Interviewer: The target is a bacterial CSD domain-containing protein: MSDVKIDGTVKWFNPRKGYGFIATPDGRDIFVHYSSISGDGYKTLAEGDSVIFDIVEGDKGLRAENVIPKSASTTEEPVTEEQATEEVES

The starting antibody Fv is: VH: QVQLQQSGAELMKPGASVKISCKATGYSIKYHIMEWVKQRPGHGLEWIGEIDTWDGDINYNEKFKGKATFTADTSSNTAYMQLSSLTSEDSAVYYCARLLATSSGANFYWGQGTSVTVSS VL: DIKMTQSPSSMYASLGERVTITCKASQDIYRFLSWFQQKPGKSPKTLIYRTSNLQDGVPSRFSGSGSGQDYSLTISSLEYEDMGIYYCLQDHSVPLTFGSGTKLEIK

The predicted pose of the binder on its target:
């Protein structure tokens, strides 16, 4: 399997339900569930976050896995509880 | 096309229970959220809660805990809400609504409503 | 709970007028806001989702905007079929909360 991750920008993420979509540079919108976000604690994303991730085929089509925010900090305010992000060498 | 067909109107006695069905056609309720909403004359729209068949998560509005119970049967593609210990305050039209996650946001599709009347 | 303050509670407008209905959230809802129209005896119909996205089949005279706590629904040129009650809803936080509604009446 390739170790090449896909760059993306969080299009939206609803912390109430723990899911959203990530836009890729090639124009695809990829579904993301909070369980696929790397790290500890309550996992969340904010609109505009830069991420890297894998695309996998799931039961309902393509989805994101191993989602890693490129920044250690949130770009959104208090309703988003993001934690420091681990760096992962691929 | 997506449709939500709710069960018919109910005339109930105080203290009874009623179970409202919401049958989906045009999509599978598996992996989707079903919202439940109450509308009384003069009280607008009030969120009762939701059931997410993706992870089995259920969120009740605190006001309706102990009053409403949600279930879903994916084999019949039908969601249910049971209302227990009925009082006149439960007389209302009840809606199910499908929440569809799209790349542009979460979108709501409404059922036709079920009128429940509790005689006092 | 997030309180949704909707204004006006009712309004009276003429055909062809520009109509604006507003909702103010008690805290930031990060654009997780929908607009619904309800006609007498009917279920609500989604007009707008996530602030500005027009539902399929909804006329382009409807538009939505806003951010943070402040959101609006605009009808650019009122038509007779637009009469009804309009509601906003936030779905950022549980419990989901609706505005109290705006009854739109036409001369």
């Amino acid at each position: 399997m390739s170790d090449v991750k896909i760059d993306g920008t969080v299009k939206w993420f609803n912390p109430r339900k723990g899911y959203g979509f990530i836009a890729t540079p090639d124009g695809r919108d990829i579904f993301v569930h909070y369980s696929s976000i790397s790290g500890d604690g309550y996992k969340t994303l904010a609109e505009g976050d830069s991420v890297i991730f894998d695309i996998v085929e799931g039961d309902k089509g393509l989805r994101a896995e191993n989602v890693i925010p490129k920044s250690a900090s949130t770009t959104e305010e208090p309703v988003t509880e993001e934690q420091a992000t681990e760096e992962v060498e691929s | 096309q997506v449709q939500l067909q709710q069960s018919g109107a109910e005339l109930m006695k105080p203290g009874a229970s009623v179970k409202i069905s919401c049958k989906a056609t045009g999509y599978s309720i598996k992996y989707h959220i079903m919202e439940w909403v109450k509308q009384r004359p003069g009280h607008g729209l009030e969120w009762i809660g939701e059931i997410d068949t993706w992870d089995g998560d259920i969120n009740y509005n605190e006001k309706f805990k102990g009053k409403a119970t949600f279930t879903a049967d994916t084999s019949s593609n039908t969601a249910y809400m049971q209302l227990s210990s009925l009082t006149s305050e439960d007389s209302a039209v009840y809606y199910c609504a499908r929440l569809l996650a799209t790349s542009s946001g979460a979108n709501f599709y409404w059922g036709q409503g079920t009128s429940v009347t509790v005689s006092s | 709970d997030i309180k949704m303050t909707q204004s006006p509670s009712s309004m009276y407008a003429s055909l062809g007028e520009r109509v604006t209905i507003t909702c103010k959230a008690s805290q930031d809802i990060y654009r997780f806001l929908s607009w619904f129209q309800q006609k007498p005896g009917k279920s609500p119909k989604t007009l707008i989702y996530r602030t500005s996205n027009l539902q399929d089949g909804v006329p382009s005279r409807f538009s939505g905007s806003g951010s943070g706590q402040d959101y609006s629904l605009t009808i650019s040129s009122l038509e007779y079929e637009d009469m009804g009650i309009y509601y906003c809803l936030q779905d950022h936080s549980v419990p989901l909360t609706f505005g109290s509604g705006t009854k739109l009446e036409i001369k």

Designer: Every structure here, and every gain, loss or tie in binding, is computed rather than measured.

Interviewer: Numbering sequentially along each chain, the first trial is heavy T102->V + light R50->L, in CDR-H3 and CDR-L2. The start has no reliable pose, so the old contacts are unknown. Is the pair likely to make the antibody stickier?

Designer: No, binding is likely about unchanged. Both side chains become hydrophobic, but the antibody's placement remains uncertain. The start stays as the baseline.

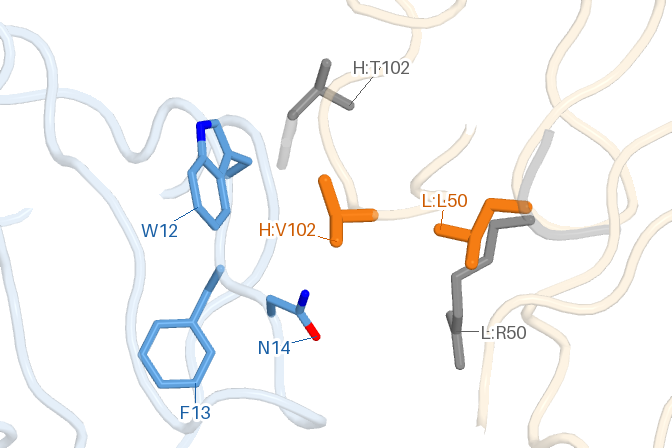
Heavy T102->V + light R50->L near target W12, F13 and N14, with old side chains gray, new ones orange and target residues blue. Dashes in these pictures mark polar contacts in a single prediction; the text follows the consensus of the predictions, so the two can differ.

Interviewer: Heavy S104->G + light L96->R changes CDR-H3 and CDR-L3, again without known contacts. Might this variant bind more poorly?

Designer: Yes, poorer binding is expected. Glycine adds flexibility and arginine adds positive charge, but without a trustworthy pose the cause is unclear.

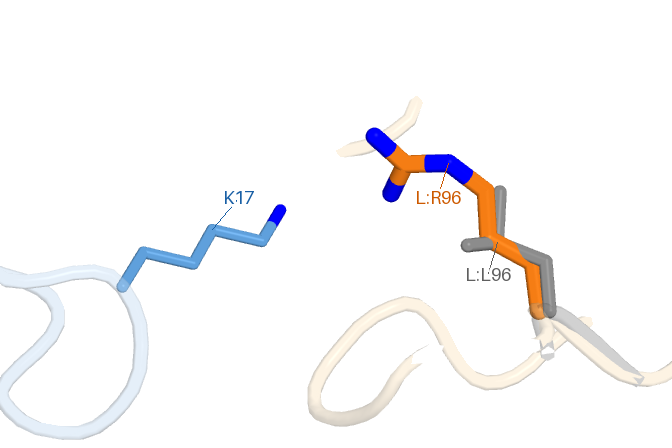
Light L96->R near target K17.

Interviewer: Heavy S104->W + light Y30->H + light D91->Y spans CDR-H3, CDR-L1 and CDR-L3, with the old contacts also unknown. Does it sacrifice binding strength?

Designer: Yes, predicted strength falls. The set adds aromatic bulk and removes a negative charge, but no dependable contacts emerge to explain the loss.

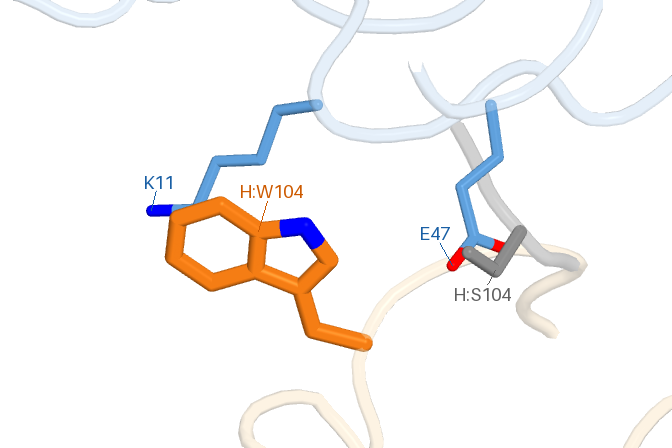
Heavy S104->W near target K11 and E47.

Interviewer: Heavy A106, in CDR-H3, has no established partner either. Is heavy A106->L likely to make the antibody stickier?

Designer: Yes, likely stickier, and this becomes the baseline. A credible pose appears, with the leucine against target W12, N14 and Y19. Its larger hydrophobic side chain probably reaches an aromatic surface that alanine is too short to cover.

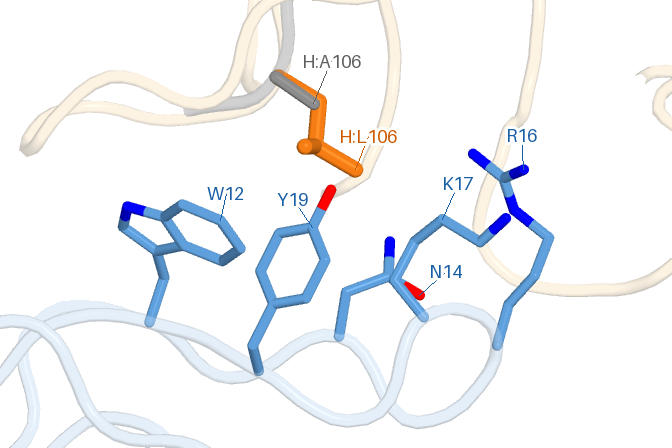
Heavy A106->L among target W12, N14, R16, K17 and Y19.

Interviewer: In CDR-H1, heavy K30 makes no consistent contact, while heavy I33 rests against target K17. Might heavy K30->T + heavy I33->D bind more poorly?

Designer: No, it is predicted to bind far better, and both mutations join the baseline. Heavy D33 forms a salt bridge with target K17, while heavy T30 still has no steady partner. Heavy E35 loses its bridge to target R16. Giving the target lysine an opposite charge is a plausible reason for the gain, though neither mutation is tested alone.

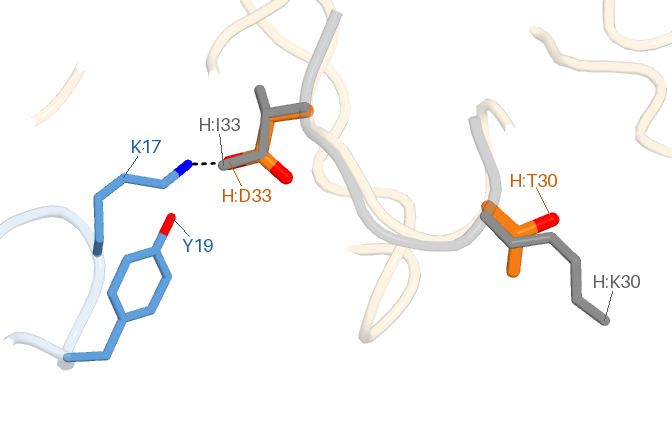
Heavy K30->T + heavy I33->D with target K17 and Y19.

Interviewer: Light R31, in CDR-L1, forms a salt bridge with target E47. Does light R31->K sacrifice strength?

Designer: No, modelled strength is preserved, and the baseline stays. Lysine keeps the bridge, suggesting that either positive side chain serves. Heavy E35 also regains its bridge to target R16, without evident benefit.

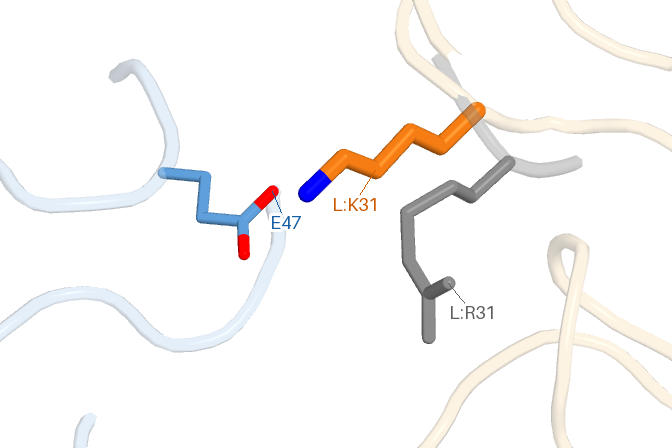
Light R31->K beside target E47.

Interviewer: Heavy L99 in CDR-H3 lies against target K17, and light H92 in CDR-L3 against target P15. Is heavy L99->E + light H92->N likely to be stickier?

Designer: No, likely unchanged, so neither is kept. The glutamate still touches target K17 and forms salt bridges with it and R16. The asparagine stays on target P15, and heavy L106 now reaches target K17. The cost of stripping water from the glutamate may cancel what its bridges earn.

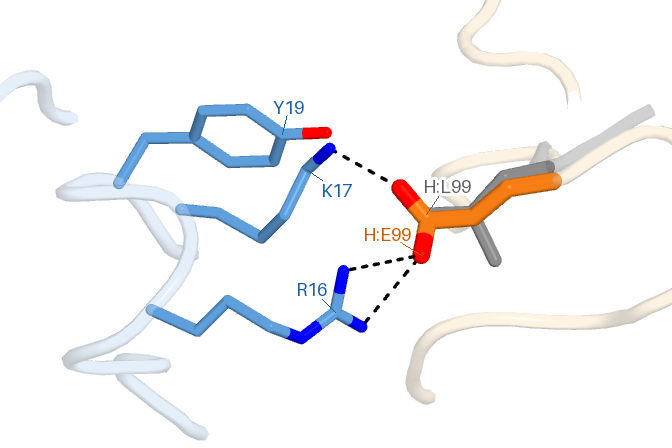
Heavy L99->E with target R16, K17 and Y19.

Interviewer: Might light H92->N alone, at that contact with target P15, be expected to bind more poorly?

Designer: No, predicted binding is similar. Asparagine still meets the proline, and heavy E35 bridges to target R16. The histidine ring seems dispensable, but the baseline holds.

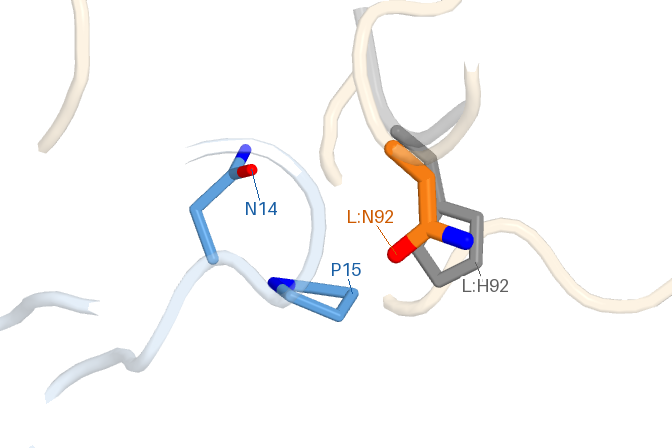
Light H92->N beside target N14 and P15.

Interviewer: Next is heavy D33->W + light F32->W + light R50->D. Heavy D33 pairs with target K17. Light F32, in CDR-L1, covers target W12, F13 and N14, while light R50 lies on target W12 and bridges to E47. Does this set sacrifice strength?

Designer: Yes, the predicted loss is large. Heavy W33 touches target K17 without a salt bridge, although heavy E35 gains one there. Light W32 extends its contacts to target P15, and light D50 has no stable partner. Light D91 also loses its backbone hydrogen bond to target N14, and light H92 leaves target P15. Lost charge pairs, repulsion from target E47 and crowding could all contribute, but their effects cannot be separated.

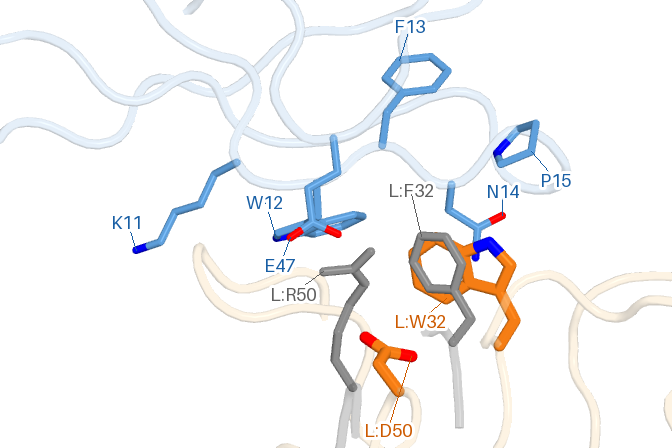
Light F32->W + light R50->D with target W12, F13, N14, P15 and E47.

Interviewer: Light R31 pairs with target E47, and light S93 in CDR-L3 only grazes target R16. Is light R31->K + light S93->A likely to make the antibody stickier?

Designer: No, likely about the same, and the baseline stays. Both contacts persist, and the bridge from heavy E35 to target R16 returns. The serine hydroxyl apparently contributes little.

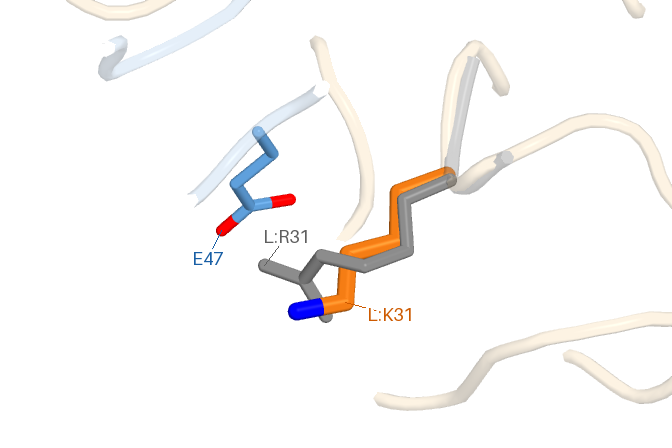
Light R31->K with target E47.

Interviewer: Heavy L99->E + light R31->K + light H92->N replaces residues touching target K17, E47 and P15, respectively. Might the combination bind more poorly?

Designer: No, similar binding is expected, and it is not adopted. Those contacts survive, and the glutamate bridges to target R16 and K17. Heavy L106 reaches target K17, and light R50 hydrogen-bonds to the backbone of target K11. Even together, these additions bring no clear gain.

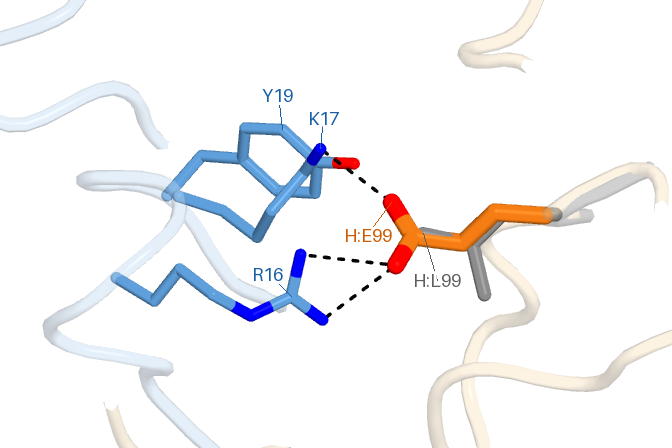
Heavy L99->E near target R16, K17 and Y19.

Interviewer: Does heavy L99->E by itself, replacing the leucine against target K17, sacrifice strength?

Designer: No, computed strength is preserved. The bridges to target R16 and K17 appear again, as does the contact between heavy L106 and target K17. Hydrophobic packing and charge pairing seem an even trade here, so the baseline keeps leucine.

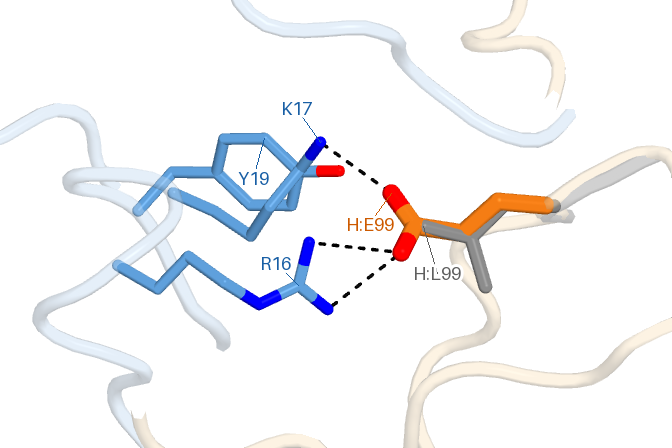
Heavy L99->E beside target R16, K17 and Y19.

Interviewer: Heavy W54 in CDR-H2 just brushes target K60, heavy N107 in CDR-H3 has no lasting contact, and light R31 pairs with target E47. Is heavy W54->N + heavy N107->T + light R31->K likely to be stickier?

Designer: Yes, likely stickier, and all three enter the baseline. The contacts are essentially the same, so they do not explain the gain. Light R31->K alone is neutral on the earlier baseline, which points toward the heavy mutations without singling out either.

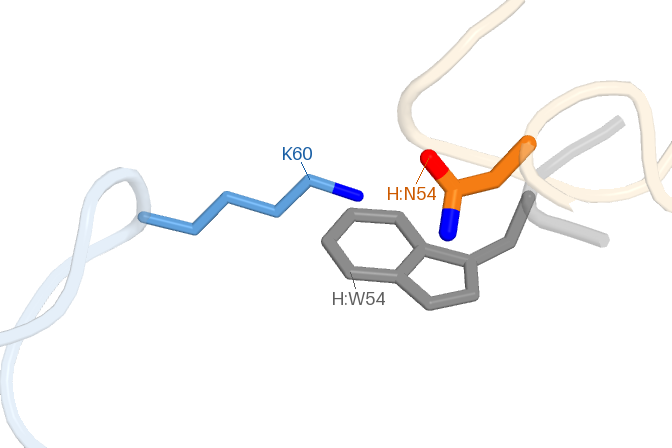
Heavy W54->N near target K60.

Interviewer: Heavy A101, in CDR-H3, sits against target Y19. Might heavy A101->L bind more poorly?

Designer: No, binding is expected to be similar, and alanine stays. Leucine reaches target W12, Y19, F21 and F31, but heavy T102 loses its backbone hydrogen bond to target W12. The broader packing may only compensate for that loss.

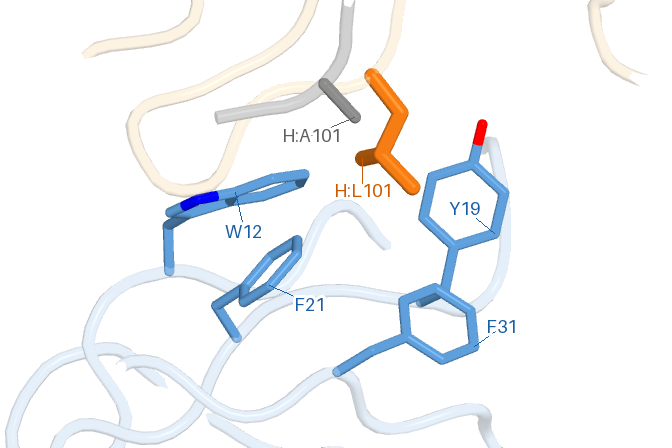
Heavy A101->L among target W12, Y19, F21 and F31.

Interviewer: Heavy L106 nestles against target W12, N14 and Y19. Does heavy L106->F sacrifice strength?

Designer: Yes, predicted strength drops, so leucine remains. Phenylalanine keeps those partners and adds target K17, so lost contacts are not the explanation. With alanine also doing worse than leucine, the site probably prefers a medium side chain to a small one or a rigid ring.

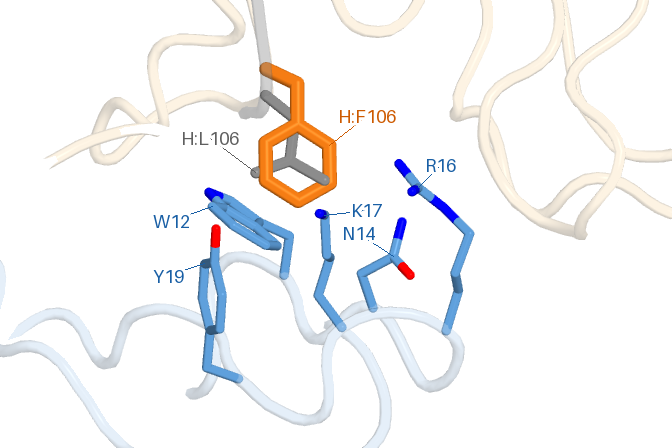
Heavy L106->F among target W12, N14, R16, K17 and Y19.

Interviewer: Light D91 makes backbone hydrogen bonds to target N14 and R16, plus a salt bridge with that arginine. Is light D91->W likely to make the antibody stickier?

Designer: No, likely far less sticky. Tryptophan keeps the backbone bonds and leans on target N14, but the salt bridge disappears. Heavy L106 also loses target N14, light F32 loses target F13, and light H92 loses target P15. The mutation probably both removes a useful charge and wedges its neighbours away.

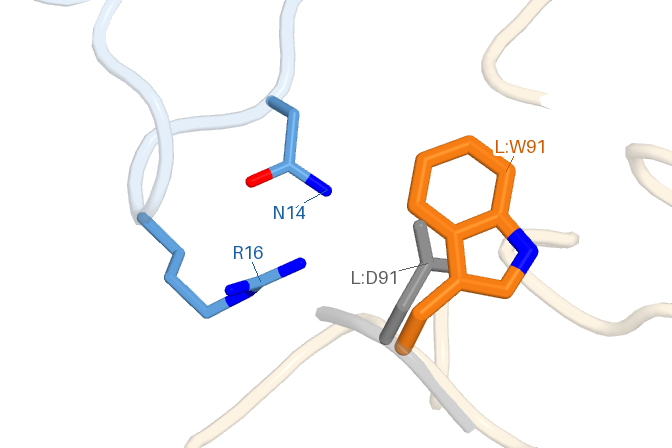
Light D91->W beside target N14 and R16.

Interviewer: Heavy S103, in CDR-H3, makes backbone hydrogen bonds to target K11 and W12, touches target F21 and D29, and hydrogen-bonds to that aspartate. Light H92 rests on target P15. Might heavy S103->L + light H92->W bind more poorly?

Designer: Yes, poorer binding is expected. Leucine retains the backbone bonds and packing but loses the hydrogen bond to target D29. Tryptophan still meets target P15, and the pose shifts. The missing hydroxyl or the added bulk at either site could be responsible.

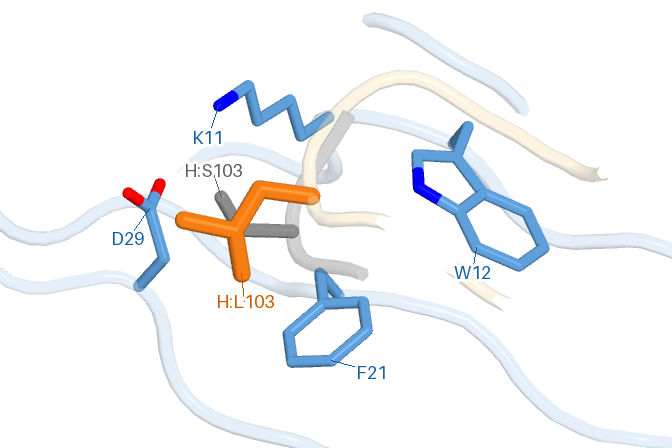
Heavy S103->L with target K11, W12, F21 and D29.

Interviewer: Which design is best overall?

Designer: The one carrying heavy K30->T + heavy I33->D + heavy W54->N + heavy A106->L + heavy N107->T + light R31->K. Its interface is modelled with confidence, and it is predicted to bind far better than the start.

Its sequence is: VH: QVQLQQSGAELMKPGASVKISCKATGYSITYHDMEWVKQRPGHGLEWIGEIDTNDGDINYNEKFKGKATFTADTSSNTAYMQLSSLTSEDSAVYYCARLLATSSGLTFYWGQGTSVTVSS VL: DIKMTQSPSSMYASLGERVTITCKASQDIYKFLSWFQQKPGKSPKTLIYRTSNLQDGVPSRFSGSGSGQDYSLTISSLEYEDMGIYYCLQDHSVPLTFGSGTKLEIK

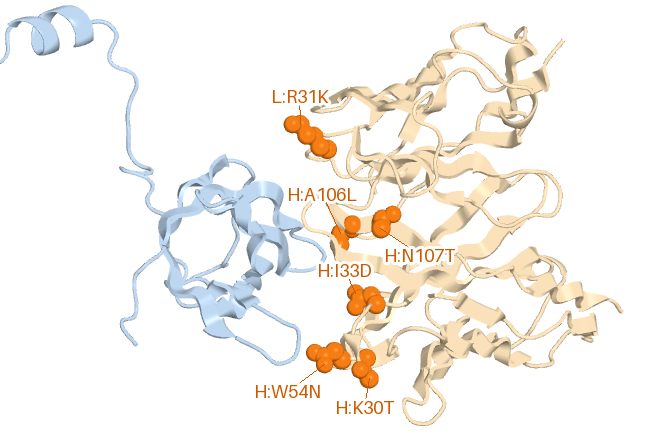
The whole final complex, with the target pale blue, the antibody pale orange and side chains that differ from the start as orange spheres.

Interviewer: What does this target want from a binder?

Designer: The predictions favor well-sized hydrophobic groups on its aromatic surface. Leucine at heavy 106 covers target W12 and Y19, while light F32 covers target W12 and F13. Alongside them, heavy T102 and S103 make backbone hydrogen bonds to the target strand carrying K11 and W12, and the small, polar serine also bonds to target D29.

Around that surface, they favor complementary charges. Heavy D33, heavy E50 and light D91 offer acids to the target's R16 and K17 loop, while heavy L99, light V94 and light L96 pack against it. Positive light K31 and R50 face target E47.

They disfavor phenylalanine at heavy 106 and especially tryptophan at light 91. Combinations that add bulk while removing the charge pairs at heavy 33 and light 50, or the hydroxyl at heavy 103, also fare worse. Extra contacts are not enough by themselves: more salt bridges at heavy 99 and wider packing at heavy 101 leave predicted binding about the same.